The target was an HTH cro/C1-type domain-containing protein.

Target sequence: MTKEERDQQIADLYVDGKSASALARDFALSVPSIRAIIAAKGVKASQRKKVENAEHPGQPVRRTLGRTHERLGETLAFSRAIELKHTRKEASERLGWTVHKVAAVETGRYEVTLTDLMDLSGYTKKHVGELIRL

Starting nanobody, numbered sequentially: QVQLQESGGGLVQAGGSLRLSCAASGNIFRNNYVGWYRQAPGKERELVAGILGEELTNYADSVKGRFTISRDNAKNTVYLQMNSLKPEDTAVYYCAVVEFSPASDTPTPKYWGQGTQVTVSS

Predicted complex (target, then binder):
């Protein structure tokens, strides 16, 4: 596959609704590289297909990264707010994260790394298996 | 509109058991933390046990191993099974719902029941 063919395929999939993060994984590129390709192809956010929200028509569907991330987020919110009695700001300071990252992880919308999981294990005092709850 | 109703309190001898129930008039237990709290005379209200979802539970140290919180989503009810009761467990027990929302960084109980008395005699 030529670079031009690859870059056009990336742009087409983005228009079809694939996220930049998903494209980065699928094509083994960084997210900034994906965004540069999309920009170079002239694709605007207004050109992307919308996924309809059946329960709240007219609003975009807010997706999580899946059940494992949802369970991690629930466990973090429980440990932070109920067990430790921390605000999201206090948690962000102890984790070295932004408050927005704490919120995104808690709602299952952030792709955590292994380093993030180890930081969370230290913060919550829970083993990784408890955090993921497989 | 939203109402929580505790039941199952009463007088029991030390070493005995009681099961408290908390029923809701709406589907407010789904996705919310539900806690049992107690208040003894002259003391502050303290968390005894709580449950989030189906399996995330926490307990005060003073009740671990003796009390078990559970829920029945079909009946919209949360239970507190209290075993090996001691005179120091004597208190008014309250059910409460804590809403987790982006607007509440330090979530506090939003809905309270009226309480049910538990008295443990020696």
């Amino acid at each position: 596959m030529t670079k031009e063919e690859r870059d056009q395929q990336i742009a087409d999939l983005y228009v079809d609704g694939k996220s930049a993060s998903a494209l980065a994984r699928d094509f083994a590129l960084s997210v900034p590289s994906i965004r540069a390709i999309i920009a170079a192809k002239g694709v605007k956010a207004s050109q992307r297909k919308k996924v309809e929200n059946a329960e709240h028509p007219g609003q975009p569907v807010r997706r999580t990264l899946g059940r494992t991330h949802e369970r991690l987020g629930e466990t973090l919110a429980f440990s932070r707010a109920i067990e430790l009695k921390h605000t999201r700001k206090e948690a962000s300071e102890r984790l070295g994260w932004t408050v927005h990252k704490v919120a995104a992880v808690e709602t299952g919308r952030y792709e955590v790394t292994l380093t993030d999981l180890m930081d969370l294990s230290g913060y919550t005092k829970k083993h990784v298996g408890e955090l993921i709850r497989l | 509109q939203v109402q929580l109703q505790e039941s199952g309190g009463g007088l029991v001898q030390a070493g005995g058991s009681l099961r408290l129930s908390c029923a809701a008039s709406g589907n407010i237990f789904r996705n919310n933390y539900v806690g049992w709290y107690r208040q003894a005379p002259g003391k502050e209200r303290e968390l005894v046990a709580g449950i989030l979802g189906e399996e995330l539970t926490n307990y005060a140290d003073s009740v671990k191993g003796r009390f078990t919180i559970s829920r029945d989503n079909a009946k919209n009810t949360v239970y507190l099974q209290m075993n090996s009761l001691k005179p120091e467990d004597t208190a008014v027990y309250y059910c409460a719902v804590v809403e987790f929302s982006p607007a509440s960084d330090t979530p506090t109980p939003k809905y309270w029941g009226q309480g049910t008395q538990v008295t443990v005699s020696s």

All structures and binding effects were computed, not measured.

## Trial 1: positions 33 and 105

The edits were Y to K at position 33 and D to E at position 105. In CDR1, Y33 lay against target F78 and I82; in CDR3, D105 touched target T87 and made a backbone hydrogen bond with R80. Predicted binding deteriorated relative to the starting sequence, which remained the working design. The variant could not be placed reliably. A charged lysine probably suited the hydrophobic F78 and I82 poorly, although the longer glutamate may also have mattered.

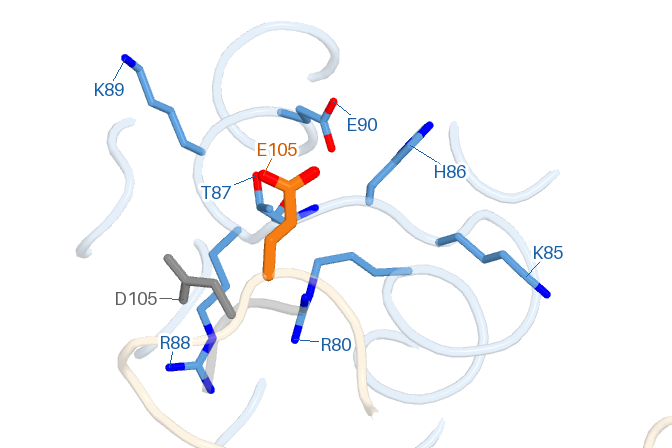
D105E near target R80, T87 and R88, with the old side chain gray, the new one orange and target residues blue. Throughout, dashed lines are the polar contacts of just the one model drawn; the text goes by what most predictions agree on, which may be fewer bonds.

## Trial 2: position 56

The edit was L to F at position 56, where the CDR2 leucine rested against target E74, F78 and R133. It was expected to weaken the complex and was dropped. No dependable binding geometry emerged. Phenylalanine is also hydrophobic, so its larger, rigid ring was the likely difficulty.

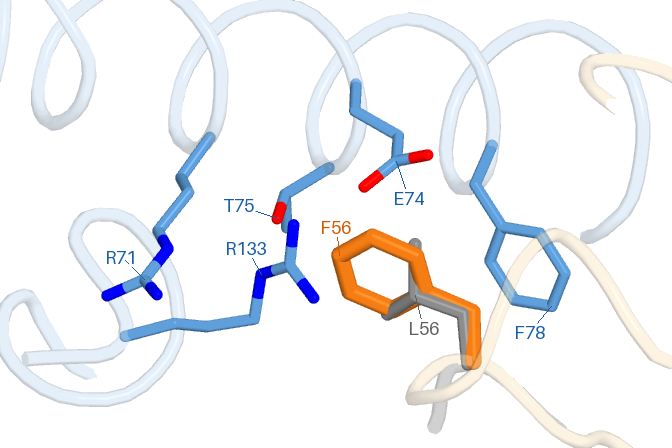
L56F among target E74, T75, F78 and R133.

## Trial 3: position 56

The same leucine, still beside target E74, F78 and R133, was changed from L to G. This made the nanobody a poorer predicted binder, and leucine stayed. The binding geometry was again uncertain. Glycine removes the side chain and loosens the backbone; with both a larger and a smaller residue disfavored, the site appeared to need roughly leucine's size and shape.

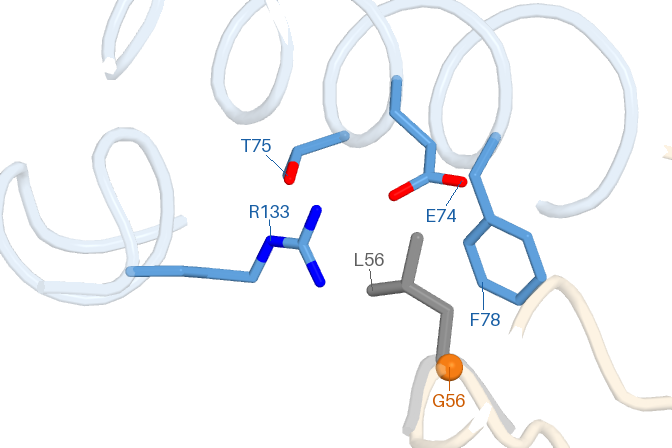
L56G beside target E74, T75, F78 and R133.

## Trial 4: positions 52 and 105

The edits were L to Y at position 52 and D to T at position 105. L52, in CDR2, contacted target E74 and F78, while D105 met R80 and T87. When both were introduced, predicted binding held about steady, and the working design stayed as it was. Y52 kept leucine's partners, and T105 kept T87 without the R80 bond. As the binder repositioned, its P102 reached target R88 and its P107 left target A81. Gains and losses may have canceled.

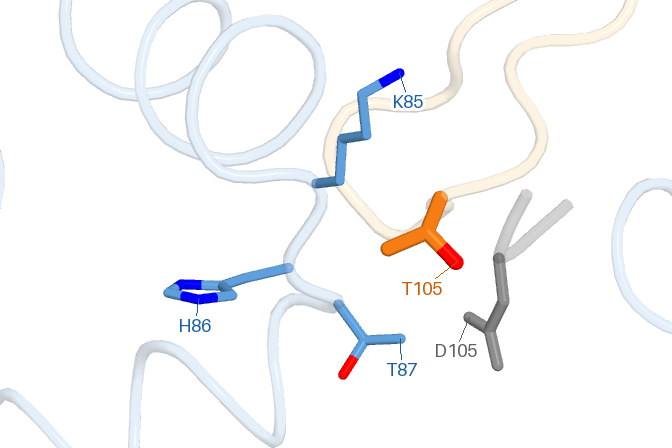
D105T near target K85, H86 and T87.

## Trial 5: position 103

The edit was A to Y at position 103, a CDR3 site with no lasting target contact. The variant was predicted to engage the target more strongly and became the working design. Y103 lay against target L13, D26 and F27. In the altered orientation, binder P107 gained target K85, while binder D105 lost its R80 bond. The large aromatic side chain probably covered surface beyond alanine's reach.

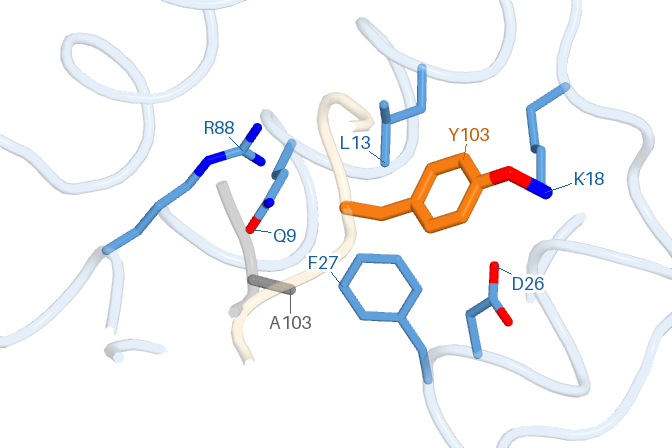
A103Y with target L13, D26 and F27.

## Trial 6: positions 53 and 103

The edits were G to E at position 53 and Y to S at position 103. G53, in CDR2, grazed target E74, and Y103 contacted L13, D26 and F27. Modelled binding was weakened, and neither edit was kept. The variant had no trustworthy placement. Serine lacked the ring, while glutamate may have brought bulk and a like charge close to E74; either could have been responsible.

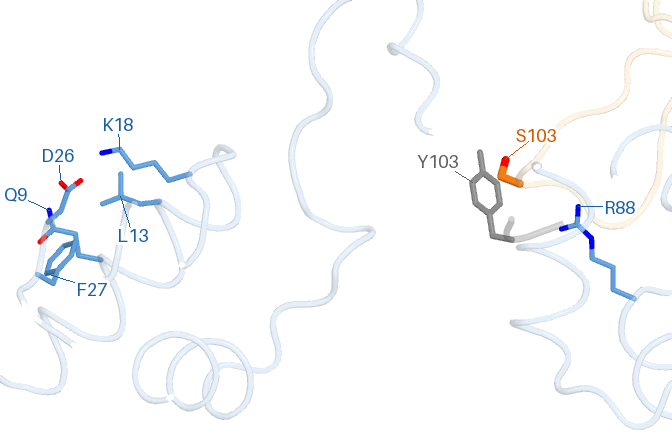
Y103S near target L13, D26 and F27.

## Trial 7: positions 52 and 108

The edits were L to Y at position 52 and T to N at position 108. L52 touched target E74 and F78; T108, in CDR3, had no persistent partner. Predicted binding improved, and both edits entered the working design.

Y52 retained the same neighbors and N108 remained free, but the binder settled differently. Its S25 and I28 met target M1, the former through a hydrogen bond between backbones, and its N31 met target F27. Binder S101, Y103 and P107 lost target R88, L13 and K85, respectively. Tyrosine may suit the aromatic F78, but it had brought no net gain in trial 4, and neither edit could be credited alone.

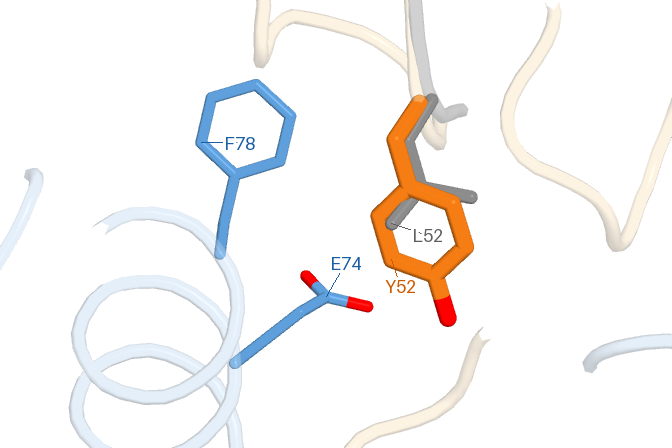
L52Y against target E74 and F78.

## Trial 8: positions 102 and 104

The edits, both in CDR3, were P to D at position 102 and S to V at position 104. P102 lay against target E74 and A77 and made a backbone hydrogen bond with R88; S104 brushed R80 and R88. The pair was expected to weaken the complex greatly and was discarded.

D102 formed a salt bridge with R88, and V104 had no regular partner. The binder moved, pairing its E54 with target R67 but losing the recent contacts with target M1 and F27. The new salt bridges may not have repaid the loss of proline's packing and rigidity, though valine's share was unresolved.

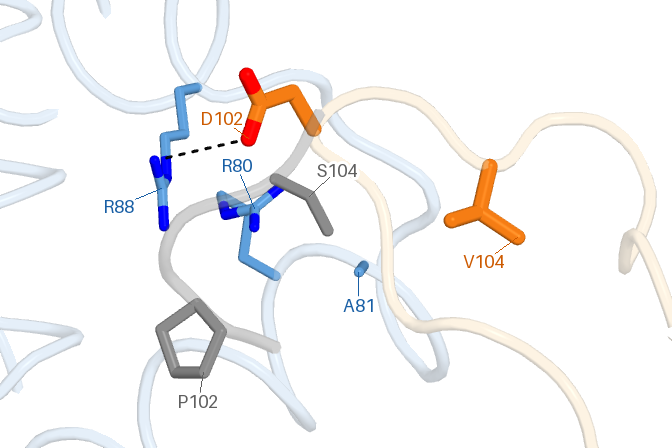
P102D and S104V near target R80, A81 and R88.

## Trial 9: positions 98 and 100

The edits, both in CDR3, were V to H at position 98 and F to L at position 100. V98 had no stable contact, whereas F100 nestled among target A77, F78, A81 and I82. Together they made a far poorer predicted binder and were not retained. H98 reached I82, but L100 only skimmed A77, A81 and I82, and the displaced binder lost target M1 and F27. Leucine seemed unable to fill the ring's space, although histidine could have contributed.

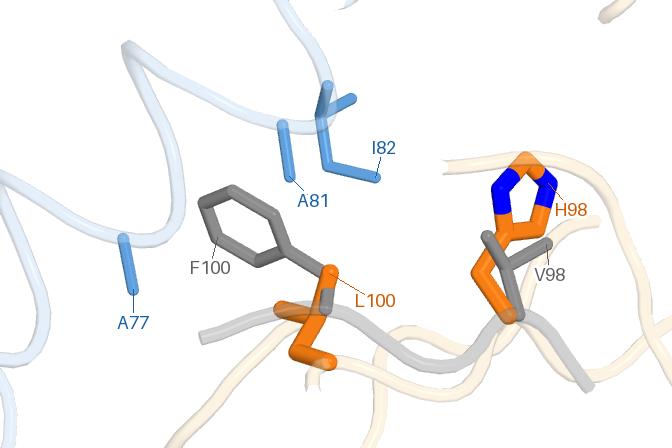
F100L and V98H beside target A77, A81 and I82.

## Trial 10: positions 98 and 104

The edits were V to H at position 98 and S to V at position 104. V98 lacked a steady partner, and S104 lightly touched target R80 and R88. When both were introduced, predicted binding improved, and this variant became the working design.

H98 made no lasting contact, while V104 formed a backbone hydrogen bond with R80. The binder reoriented, bringing its Y103 onto target V51 and releasing target M1 and F27. The pair may have favored a better-fitting CDR3 conformation. This pointed to P102D and F100L as the likelier causes of the preceding declines, and showed that losing M1 and F27 need not be costly.

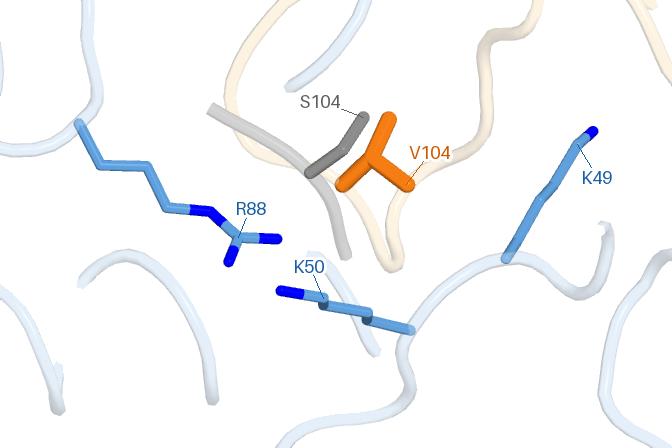
S104V with target K49, K50 and R88.

## Trial 11: positions 100 and 107

The edits were F to L at position 100 and P to N at position 107. F100 contacted target A77, F78, A81 and I82 and made a backbone hydrogen bond with K49; P107 rested on A81 and I82. The variant was predicted to engage the target far less strongly and was set aside.

L100 lost A81 and K49, and N107 only grazed A81. In the new arrangement, binder E99 formed a salt bridge with target K18, but binder P102, Y103 and V104 lost target E74, V51 and R80, respectively. Both edits probably thinned the cover over the same hydrophobic patch.

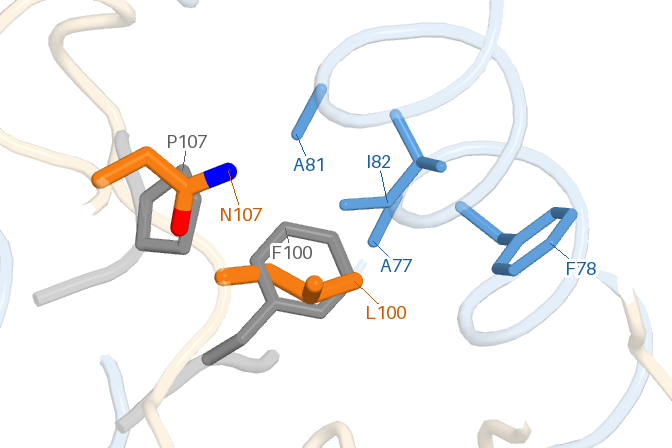
F100L and P107N near target A77, F78, A81 and I82.

## Trial 12: positions 100 and 105

The edits were F to L at position 100 and D to T at position 105. F100 held the same hydrophobic patch and K49. D105 now formed a salt bridge with target R80, made backbone hydrogen bonds with R80 and R88, and lay against T87 and R88. Modelled binding was greatly weakened, and the working design stood. No reliable complex emerged. Neutral threonine could not preserve the salt bridge, but its cost was inseparable from leucine's.

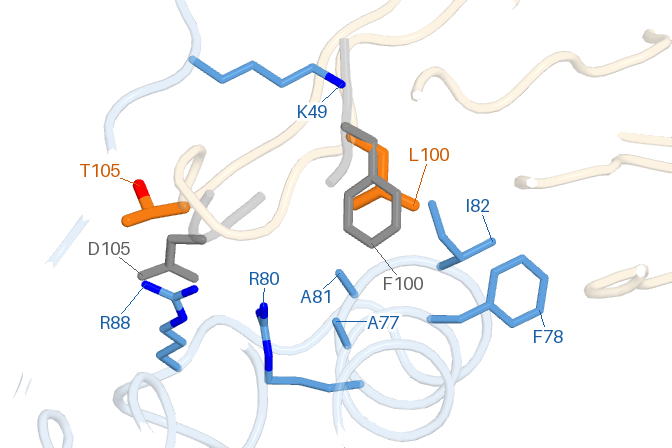
D105T and F100L with target F78, R80, I82 and R88.

## Trial 13: position 100

The sole edit was F to L at position 100, where the residue met target K49, A77, F78, A81 and I82. Predicted binding deteriorated sharply, and phenylalanine stayed. L100 retained only A81 and I82. As the binder shifted, its P102 traded target E74 for T107, and its Y103 lost target V51 and T107. This edit alone could therefore account for the declines in trials 9, 11 and 12. Hydrophobicity was apparently insufficient without the broad, flat ring.

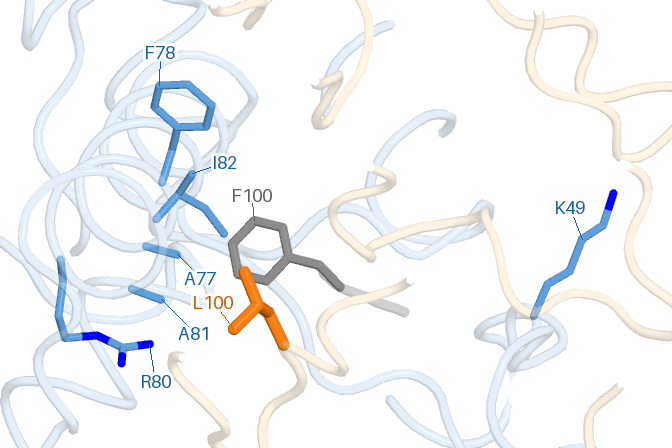
F100L among target K49, A77, F78, A81 and I82.

## Trial 14: positions 30 and 55

The edits were R to S at position 30 and E to G at position 55. R30, in CDR1, had no consistent partner; E55, in CDR2, formed a salt bridge with target R133. The pair was expected to weaken the complex and was not adopted.

S30 touched target D26, and G55 made no steady contact. The repositioned binder gained target Q9, F27 and R25, but its F100 lost target F78 and its V104 lost the R80 bond. Removing the salt bridge plausibly loosened CDR2, although that edit was never tested alone.

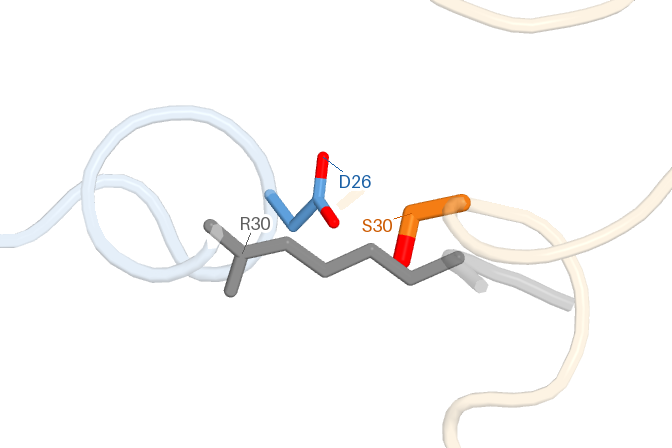
R30S beside target D26.

## Trial 15: positions 27 and 31

The edits, both in CDR1, were N to T at position 27 and N to I at position 31. N27 had no regular contact, while N31 made a backbone hydrogen bond with target K49. The result was a much poorer predicted binder, and both asparagines stayed.

T27 brushed target M1 and Q9, and I31 lay against Q9, D26 and F27. Neighboring binder residues also reached D26 and F27, but binder Y103, V104 and D105 lost target V51, R80 and T87, respectively. A more hydrophobic CDR1 may have drawn the binder toward the target's N-terminal region at CDR3's expense.

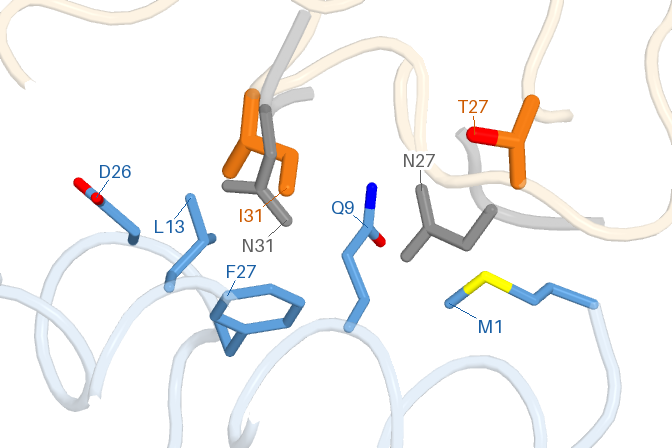
N31I and N27T near target M1, Q9, D26 and F27.

## Trial 16: positions 102 and 103

The edits were P to I at position 102 and Y to R at position 103. P102 touched target E74 and made a backbone hydrogen bond with R88; Y103 rested on V51, V61 and T107. When both were introduced, predicted binding declined steeply, and neither was kept.

I102 preserved the R88 bond and touched T107 instead of E74, but R103 found no stable partner. The binder moved, and its V104 lost the bond with target R80. Flexible, charged arginine probably replaced the ring poorly, and losing proline may have loosened the loop.

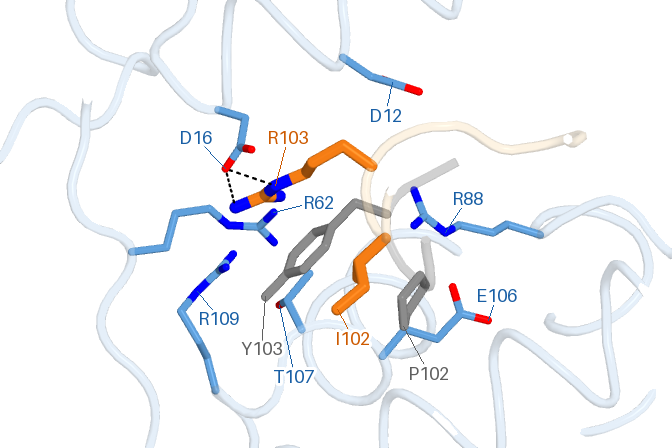
Y103R and P102I near target D12, D16, R88, E106 and T107.

## What the predictions favored

The best design came from trial 10 and carried L52Y, V98H, A103Y, S104V and T108N. It was predicted to bind far better than the starting nanobody, with moderate confidence in its interface.

Final sequence: QVQLQESGGGLVQAGGSLRLSCAASGNIFRNNYVGWYRQAPGKERELVAGIYGEELTNYADSVKGRFTISRDNAKNTVYLQMNSLKPEDTAVYYCAVHEFSPYVDTPNPKYWGQGTQVTVSS

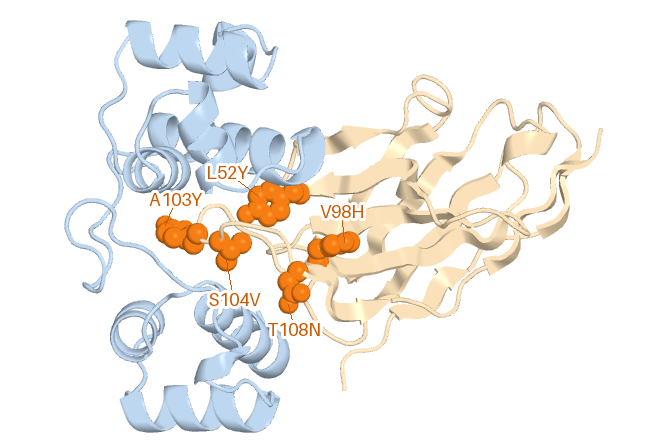
The whole final complex, with the target pale blue, the binder pale orange and side chains differing from the start shown as orange spheres.

The predictions favored close hydrophobic cover of target A77, F78, A81 and I82, supplied by binder F100 with Y33, Y52, L56 and P107. Single edits supported phenylalanine over leucine at position 100, leucine over phenylalanine or glycine at 56, and tyrosine over alanine at 103, where the ring finally lay against target V51, V61 and T107.

Around this core, the favored design placed acidic side chains against target arginines, E55 with R133 and D105 with R80. It also kept proline at 102 and backbone hydrogen bonds with target K49, R80 and R88. These preferences were less certain because the edits came in pairs, and the contacts did not explain the roles of H98 and N108.

The predictions argued against shrinking the aromatic residues at 100 and 103, resizing L56 and, more tentatively, putting charge at 33 or replacing the CDR3 prolines. They also disfavored gaining peripheral contacts or salt bridges at the cost of CDR3's fit.